Scientist: The target is S-adenosylmethionine decarboxylase proenzyme from Pirellulaceae, possibly just one domain of it: MLPPELSSVDSIVLPGTPILSVGSQWVIDAGGCDPERLRSISRIKSICDDVIESLGLQVIGQPATHQFDAPYGVTVLYLLSESHLACHTYPEHSLATFNFVCCRDEADWPWREQLSQRLGATFVSIRVLRRGVWTDAATGGAL

The starting design is an 84-residue minibinder: NNDDDFYNFKPVNAGGGTYFFSAYKNATLEQFLRAIQFFLDFMAEMEGLSEEQKATLAKARELLAKARETGDEKYRQELIDALQ

Where do they meet?

Colleague: Every structure and binding effect here is a computed estimate rather than a measurement. The binder's third strand pairs with a target strand: binder T18, F20, S22 and Y24 make backbone hydrogen bonds to target V128, I126, V124 and T122, respectively. From the binder's first helix, A35 and F38 cover target F123, while F42 meets target R127.

Scientist: Can you tell me whether S22->E damages the interface?

Colleague: Yes, predicted binding suffers. Binder S22 hydrogen-bonds to target R112 as well as pairing with V124. Glutamate might seem a natural partner for arginine, but the variant cannot be placed reliably. The longer side chain may not fit, and serine stays.

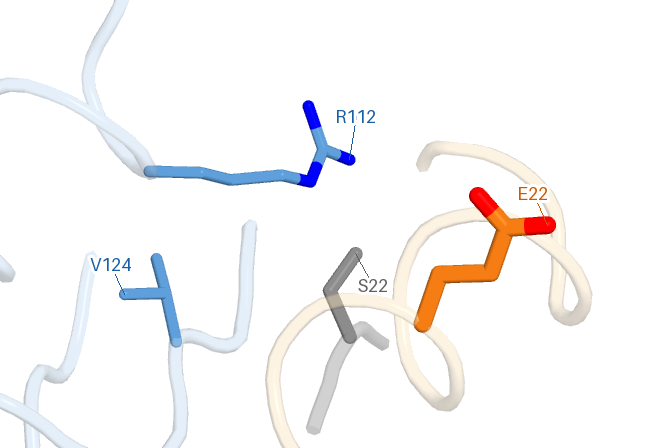
S22->E laid onto the earlier pose, with the old side chain gray, the new one orange, and target R112 and V124 blue. In every panel, a dashed line is a polar contact in that particular model; some don't hold up in repeat predictions, and the text doesn't count them.

Scientist: What happens to binding if we go with I80->V?

Colleague: It is predicted to improve, so this becomes the best design so far. The mutation trims one carbon from a side chain in the binder's third helix. Neither residue keeps in touch with the target, so contacts don't explain the gain.

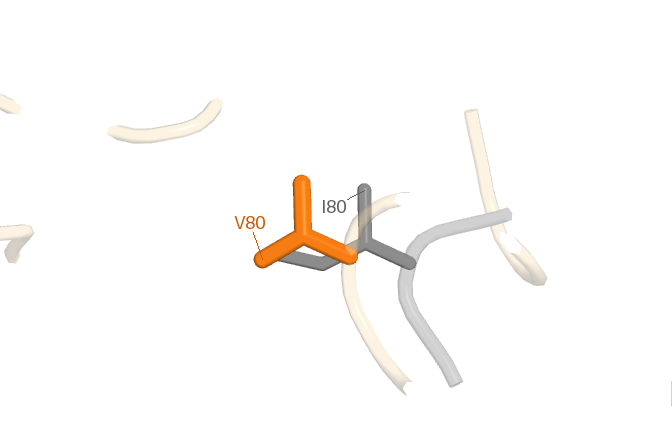
I80->V, with no target residue close enough to draw.

Scientist: What's the effect of F20->V + F38->W?

Colleague: Negative, and strongly so in the prediction. Binder position 20 keeps its backbone bond to target I126 but loses contact with V128. The tryptophan reaches target S125 in addition to D29 and F123, and the binder shifts, its N2 meeting target E113. Either the smaller strand residue or the bulkier helix residue could spoil the fit.

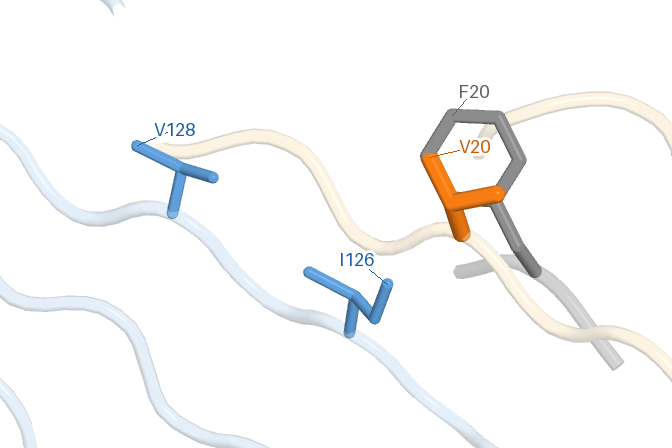
F20->V beside target I126 and V128.

Scientist: Is D4->P + V12->I + F20->Y something I'd regret ordering?

Colleague: Probably; computed binding gets much worse, with no dependable arrangement of the two chains. Beforehand, binder loop residue D4 grazes target E113, V12 in the second strand has no lasting contact, and F20 rests against target V128. Proline could strain the loop, but this variant cannot separate the three mutations.

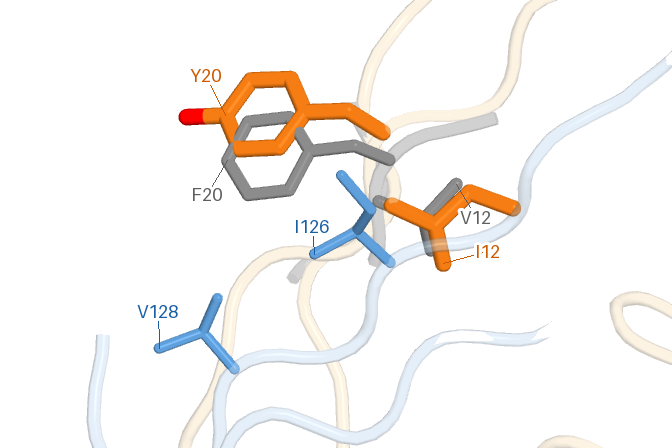
F20->Y and V12->I laid onto the earlier pose, with target I126 and V128.

Scientist: Describe the binding consequence of D3->H + Q31->Y.

Colleague: Decline, predicted to be steep. Binder D3, in a loop, only brushes target S116, and Q31, in the first helix, only brushes target T122. With rings at both positions, the binder finds no clear placement. Such light contacts hardly explain so large a loss.

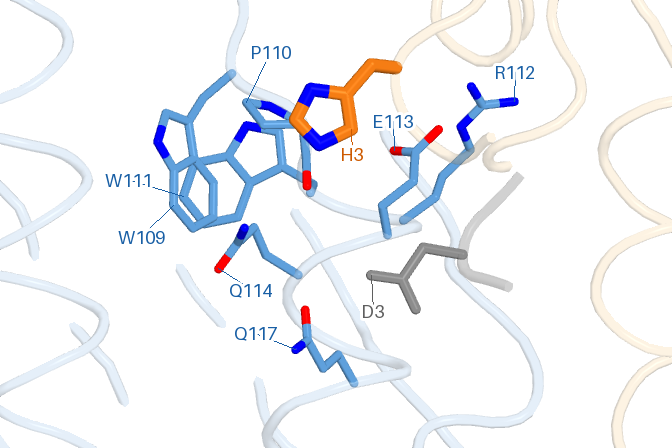
D3->H laid onto the earlier pose, near target residues including R112, E113 and Q117.

Scientist: Does N1->L + G16->Y + G17->F weaken or strengthen the association?

Colleague: It is expected to weaken it greatly. Binder N1 skims target Q117, G16 makes a backbone bond to target R130, and G17 lightly meets target V128 and L129. The variant has no trustworthy pose. The glycines sit where a loop enters the third strand, and may allow a bend that aromatic residues resist.

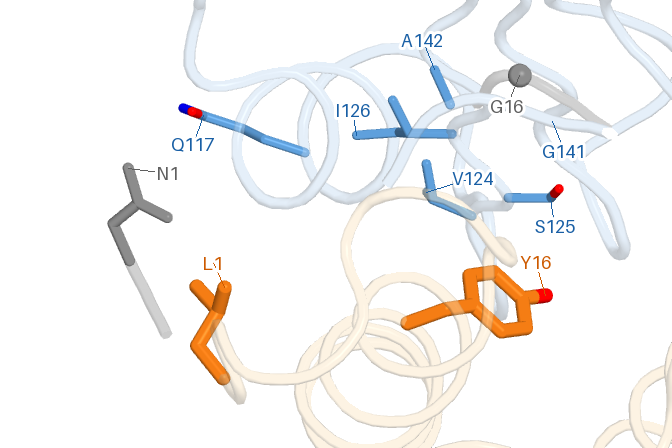
G16->Y and N1->L laid onto the earlier pose, with target residues including Q117, V124, S125 and I126.

Scientist: Would N8->G + F20->M damage the interface?

Colleague: Yes, modelled binding suffers badly. Glycine removes the hydrogen bond from N8, in the binder's first strand, to target R112. Methionine preserves the strand pairing but leans on target I126 instead of V128. Losing either the bond or the aromatic ring could matter.

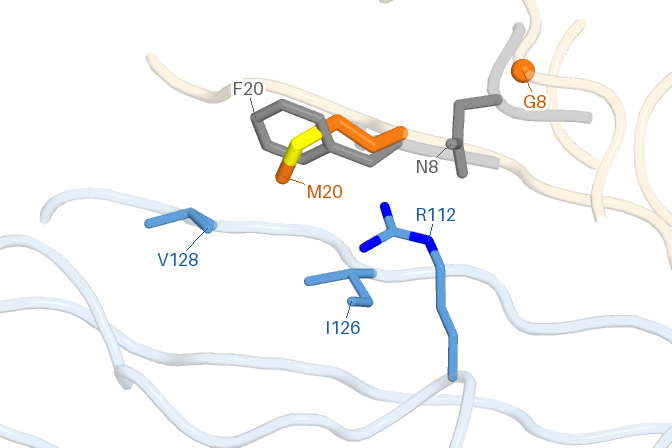
F20->M and N8->G with target R112, I126 and V128.

Scientist: What happens if we go with D4->G + A35->V?

Colleague: Predicted binding gets much weaker, and no convincing complex emerges. Binder D4 scarcely reaches target E113, whereas A35 sits against target F123. A branched valine may crowd that ring, although glycine could also loosen the loop.

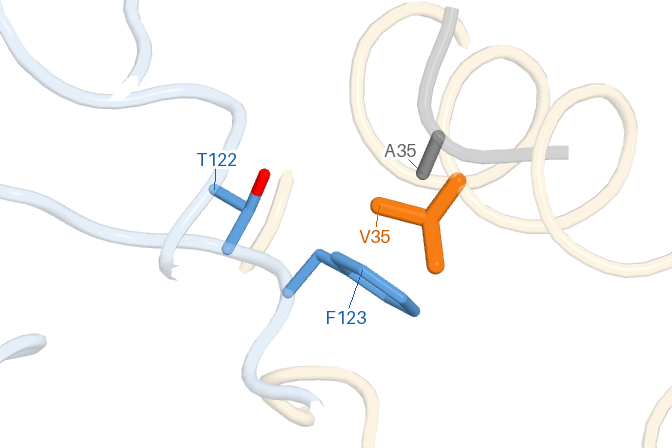
A35->V beside target T122 and F123.

Scientist: What's the effect of Y19->F + R34->E?

Colleague: Neutral, by prediction. Without its hydroxyl, binder strand residue 19 loses a hydrogen bond to target S125 but still lies against S125 and R127. Helix residue 34 trades a bond to the backbone of target H93 for a faint touch on F123, and binder G16 loses its bond to target R130. Those bonds appear dispensable here. The best design so far still carries only I80->V.

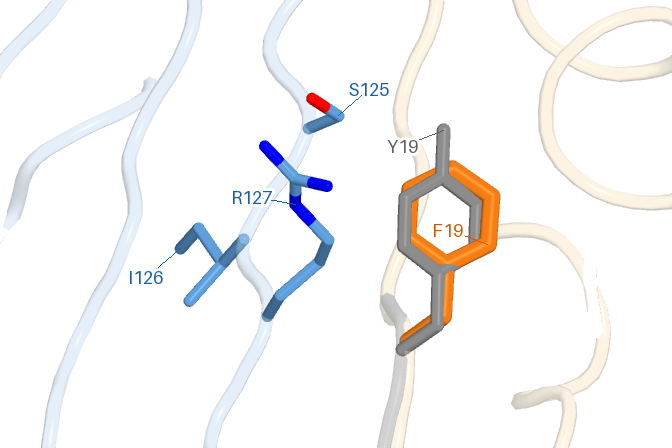
Y19->F beside target S125, I126 and R127.

Scientist: Would I regret ordering V12->I + F42->E?

Colleague: No, computed binding improves greatly, and both mutations carry forward. Binder residue 12 has no stable target contact either way. Residue 42 gives up packing against target R127 and puts a negative charge near target D29, normally unfavorable. Binder F6 gains contact with target E113, while G16 loses its bond to target R130. These contacts don't readily explain the gain, and neither mutation can take sole credit.

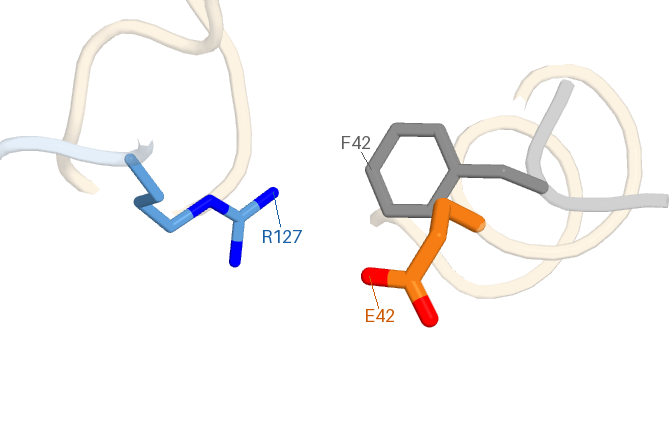
F42->E beside target R127.

Scientist: Give me a verdict on the consequence of Y19->S + F38->Y.

Colleague: Decline, a large one in the prediction, leaving the binder's position uncertain. Serine removes the ring that binder Y19 lays across target S125 and R127. Tyrosine adds a hydroxyl where binder F38 meets target D29 and F123. Lost packing or an awkwardly buried polar group could be responsible.

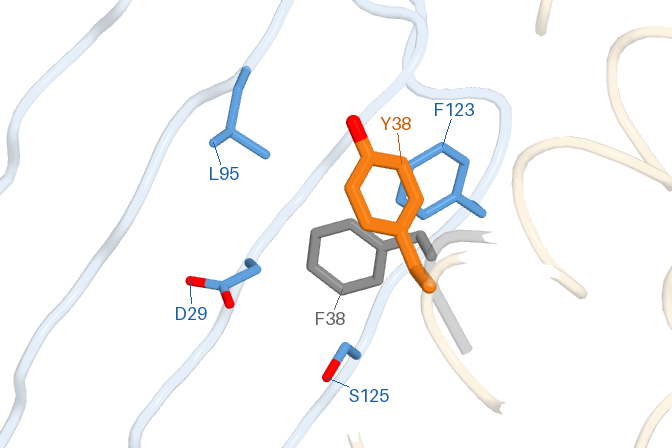
F38->Y laid onto the earlier pose, with target D29, L95, F123 and S125.

Scientist: Does Y19->K + S22->K + F38->Q weaken or strengthen the association?

Colleague: It weakens the modelled association sharply, and no reliable pose remains. Binder Y19 and S22 lie against target R127 and R112, respectively, so lysines there may be repelled. Glutamine also takes away the ring covering target F123.

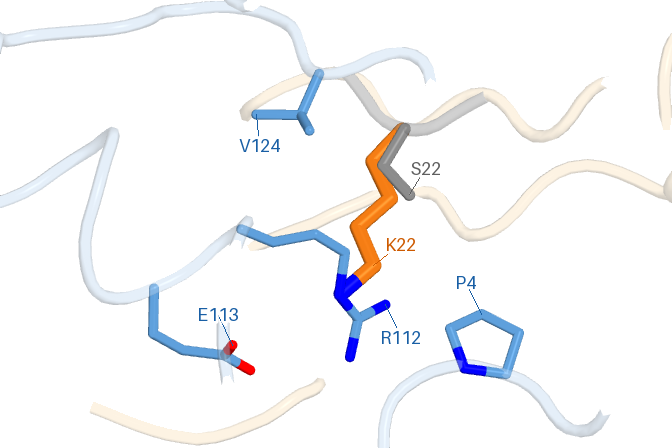
S22->K laid onto the earlier pose, with target P4, R112, E113 and V124.

Scientist: Can you tell me whether F20->Y + A23->I + Y24->D damages the interface?

Colleague: No, it is predicted to benefit binding, and all three join the best design so far. They lie in the binder's third strand. Y20 keeps phenylalanine's contacts with target I126 and V128, and I23, like alanine, only grazes target T122 and F123. D24 retains the pairing and packing with target T122 and adds a hydrogen bond to S116. That bond may help, but this variant doesn't isolate it.

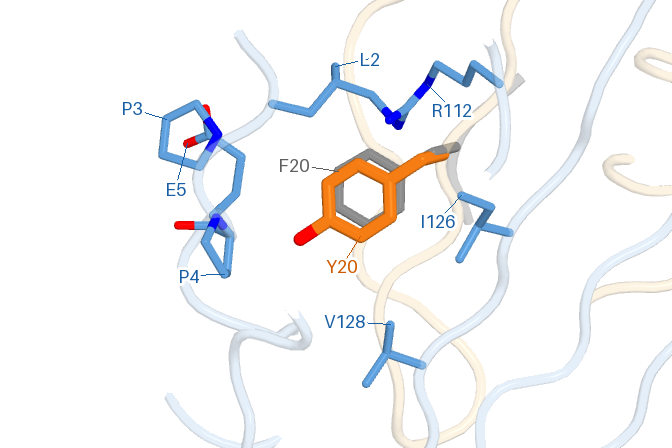
F20->Y with target residues including E5, R112, I126 and V128.

Scientist: What happens to binding with E51->D?

Colleague: Nothing really; the prediction is roughly unchanged. This position in the binder's second helix keeps its charge and has no persistent target contact in either form. E51 stays.

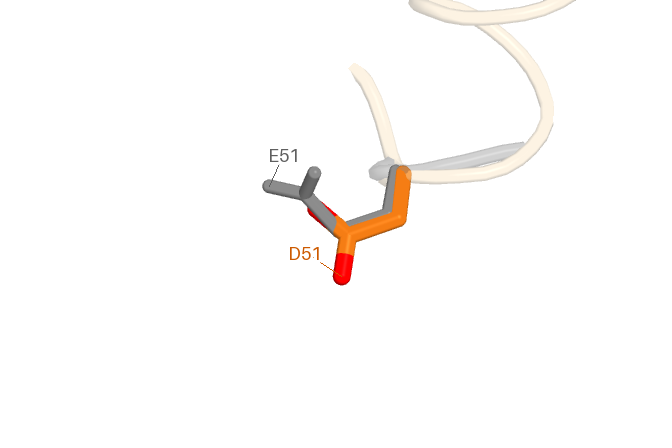
E51->D, with no target residue near enough to show.

Scientist: And the effect of A35->M?

Colleague: Negative, with a large computed loss. Methionine still touches target F123, but the binder shifts. Its F6 moves from target E113 to T122, F21 leaves target S125, and D24 loses its bond to target S116. Binder G16 regains its bond to target R130 and I23 settles against target F123, apparently without compensating. The longer side chain probably pushes the helix out of place.

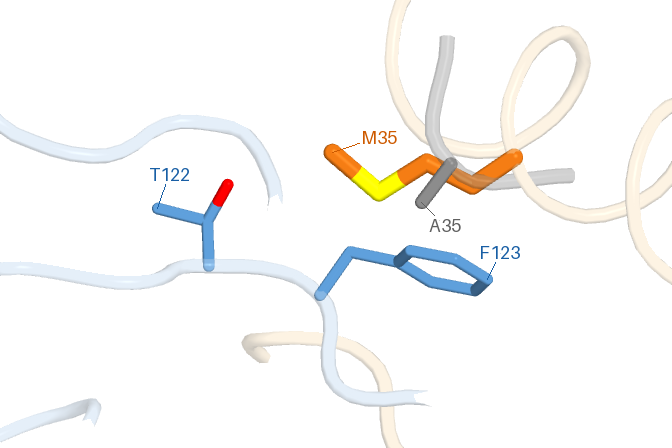
A35->M beside target T122 and F123.

Scientist: Is D24->S something I'd regret, binding-wise?

Colleague: Not really; expected binding is about the same. Serine keeps the backbone bond and packing with target T122 but loses the bond to S116. That suggests this bond is not the main reason for the earlier gain. D24 stays.

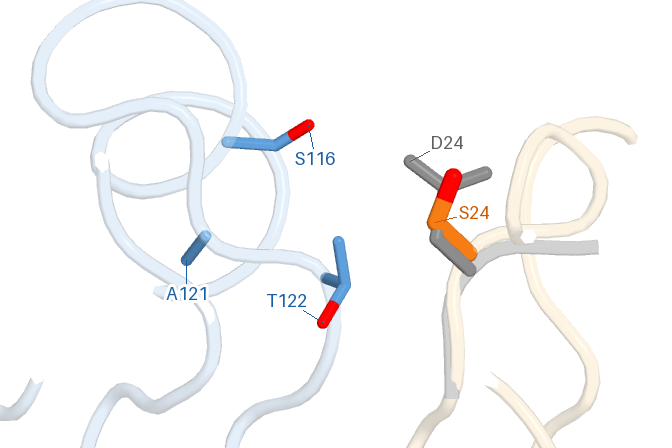
D24->S beside target S116, A121 and T122.

Scientist: Which design comes out best overall?

Colleague: The one carrying V12->I + F20->Y + A23->I + Y24->D + F42->E + I80->V. Its interface is modelled with confidence, and it is predicted to bind far better than the start.

Its sequence is: NNDDDFYNFKPINAGGGTYYFSIDKNATLEQFLRAIQFFLDEMAEMEGLSEEQKATLAKARELLAKARETGDEKYRQELVDALQ

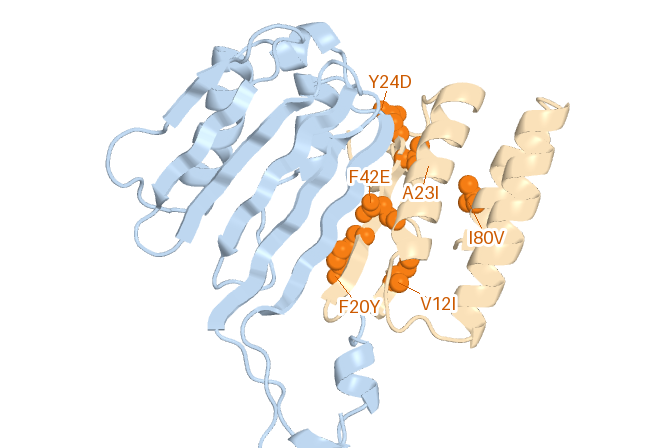
The whole final complex, with the target pale blue, the binder pale orange, and side chains that differ from the start as orange spheres.

Scientist: So what does this target want from a binder?

Colleague: The predictions favor a strand paired with target T122 through V128, using the backbone at binder positions 18, 20, 22 and 24. They favor aromatic rings at 19, over target S125 and R127, and at 20, over target I126 and V128. Phenylalanine and tyrosine both seem acceptable there, though the evidence comes from combined mutations. Binder F21 and F38 cover target F123, while F6 rests on the target helix at R112, E113 and S116.

Small side chains appear best at two binder positions: serine at 22, beside target R112, and alanine at 35, against target F123. Position 24 accepts aspartate or serine. Valine at 80 and the pair I12 and E42 are favored too, for reasons the contacts leave open.

The clearest things to avoid are glutamate at 22 and extra bulk at 35. More tentatively, since these mutations come in groups, the predictions discourage removing the rings at 19 and 20, replacing F38, enlarging G16 and G17, or pointing lysines at the target's arginines.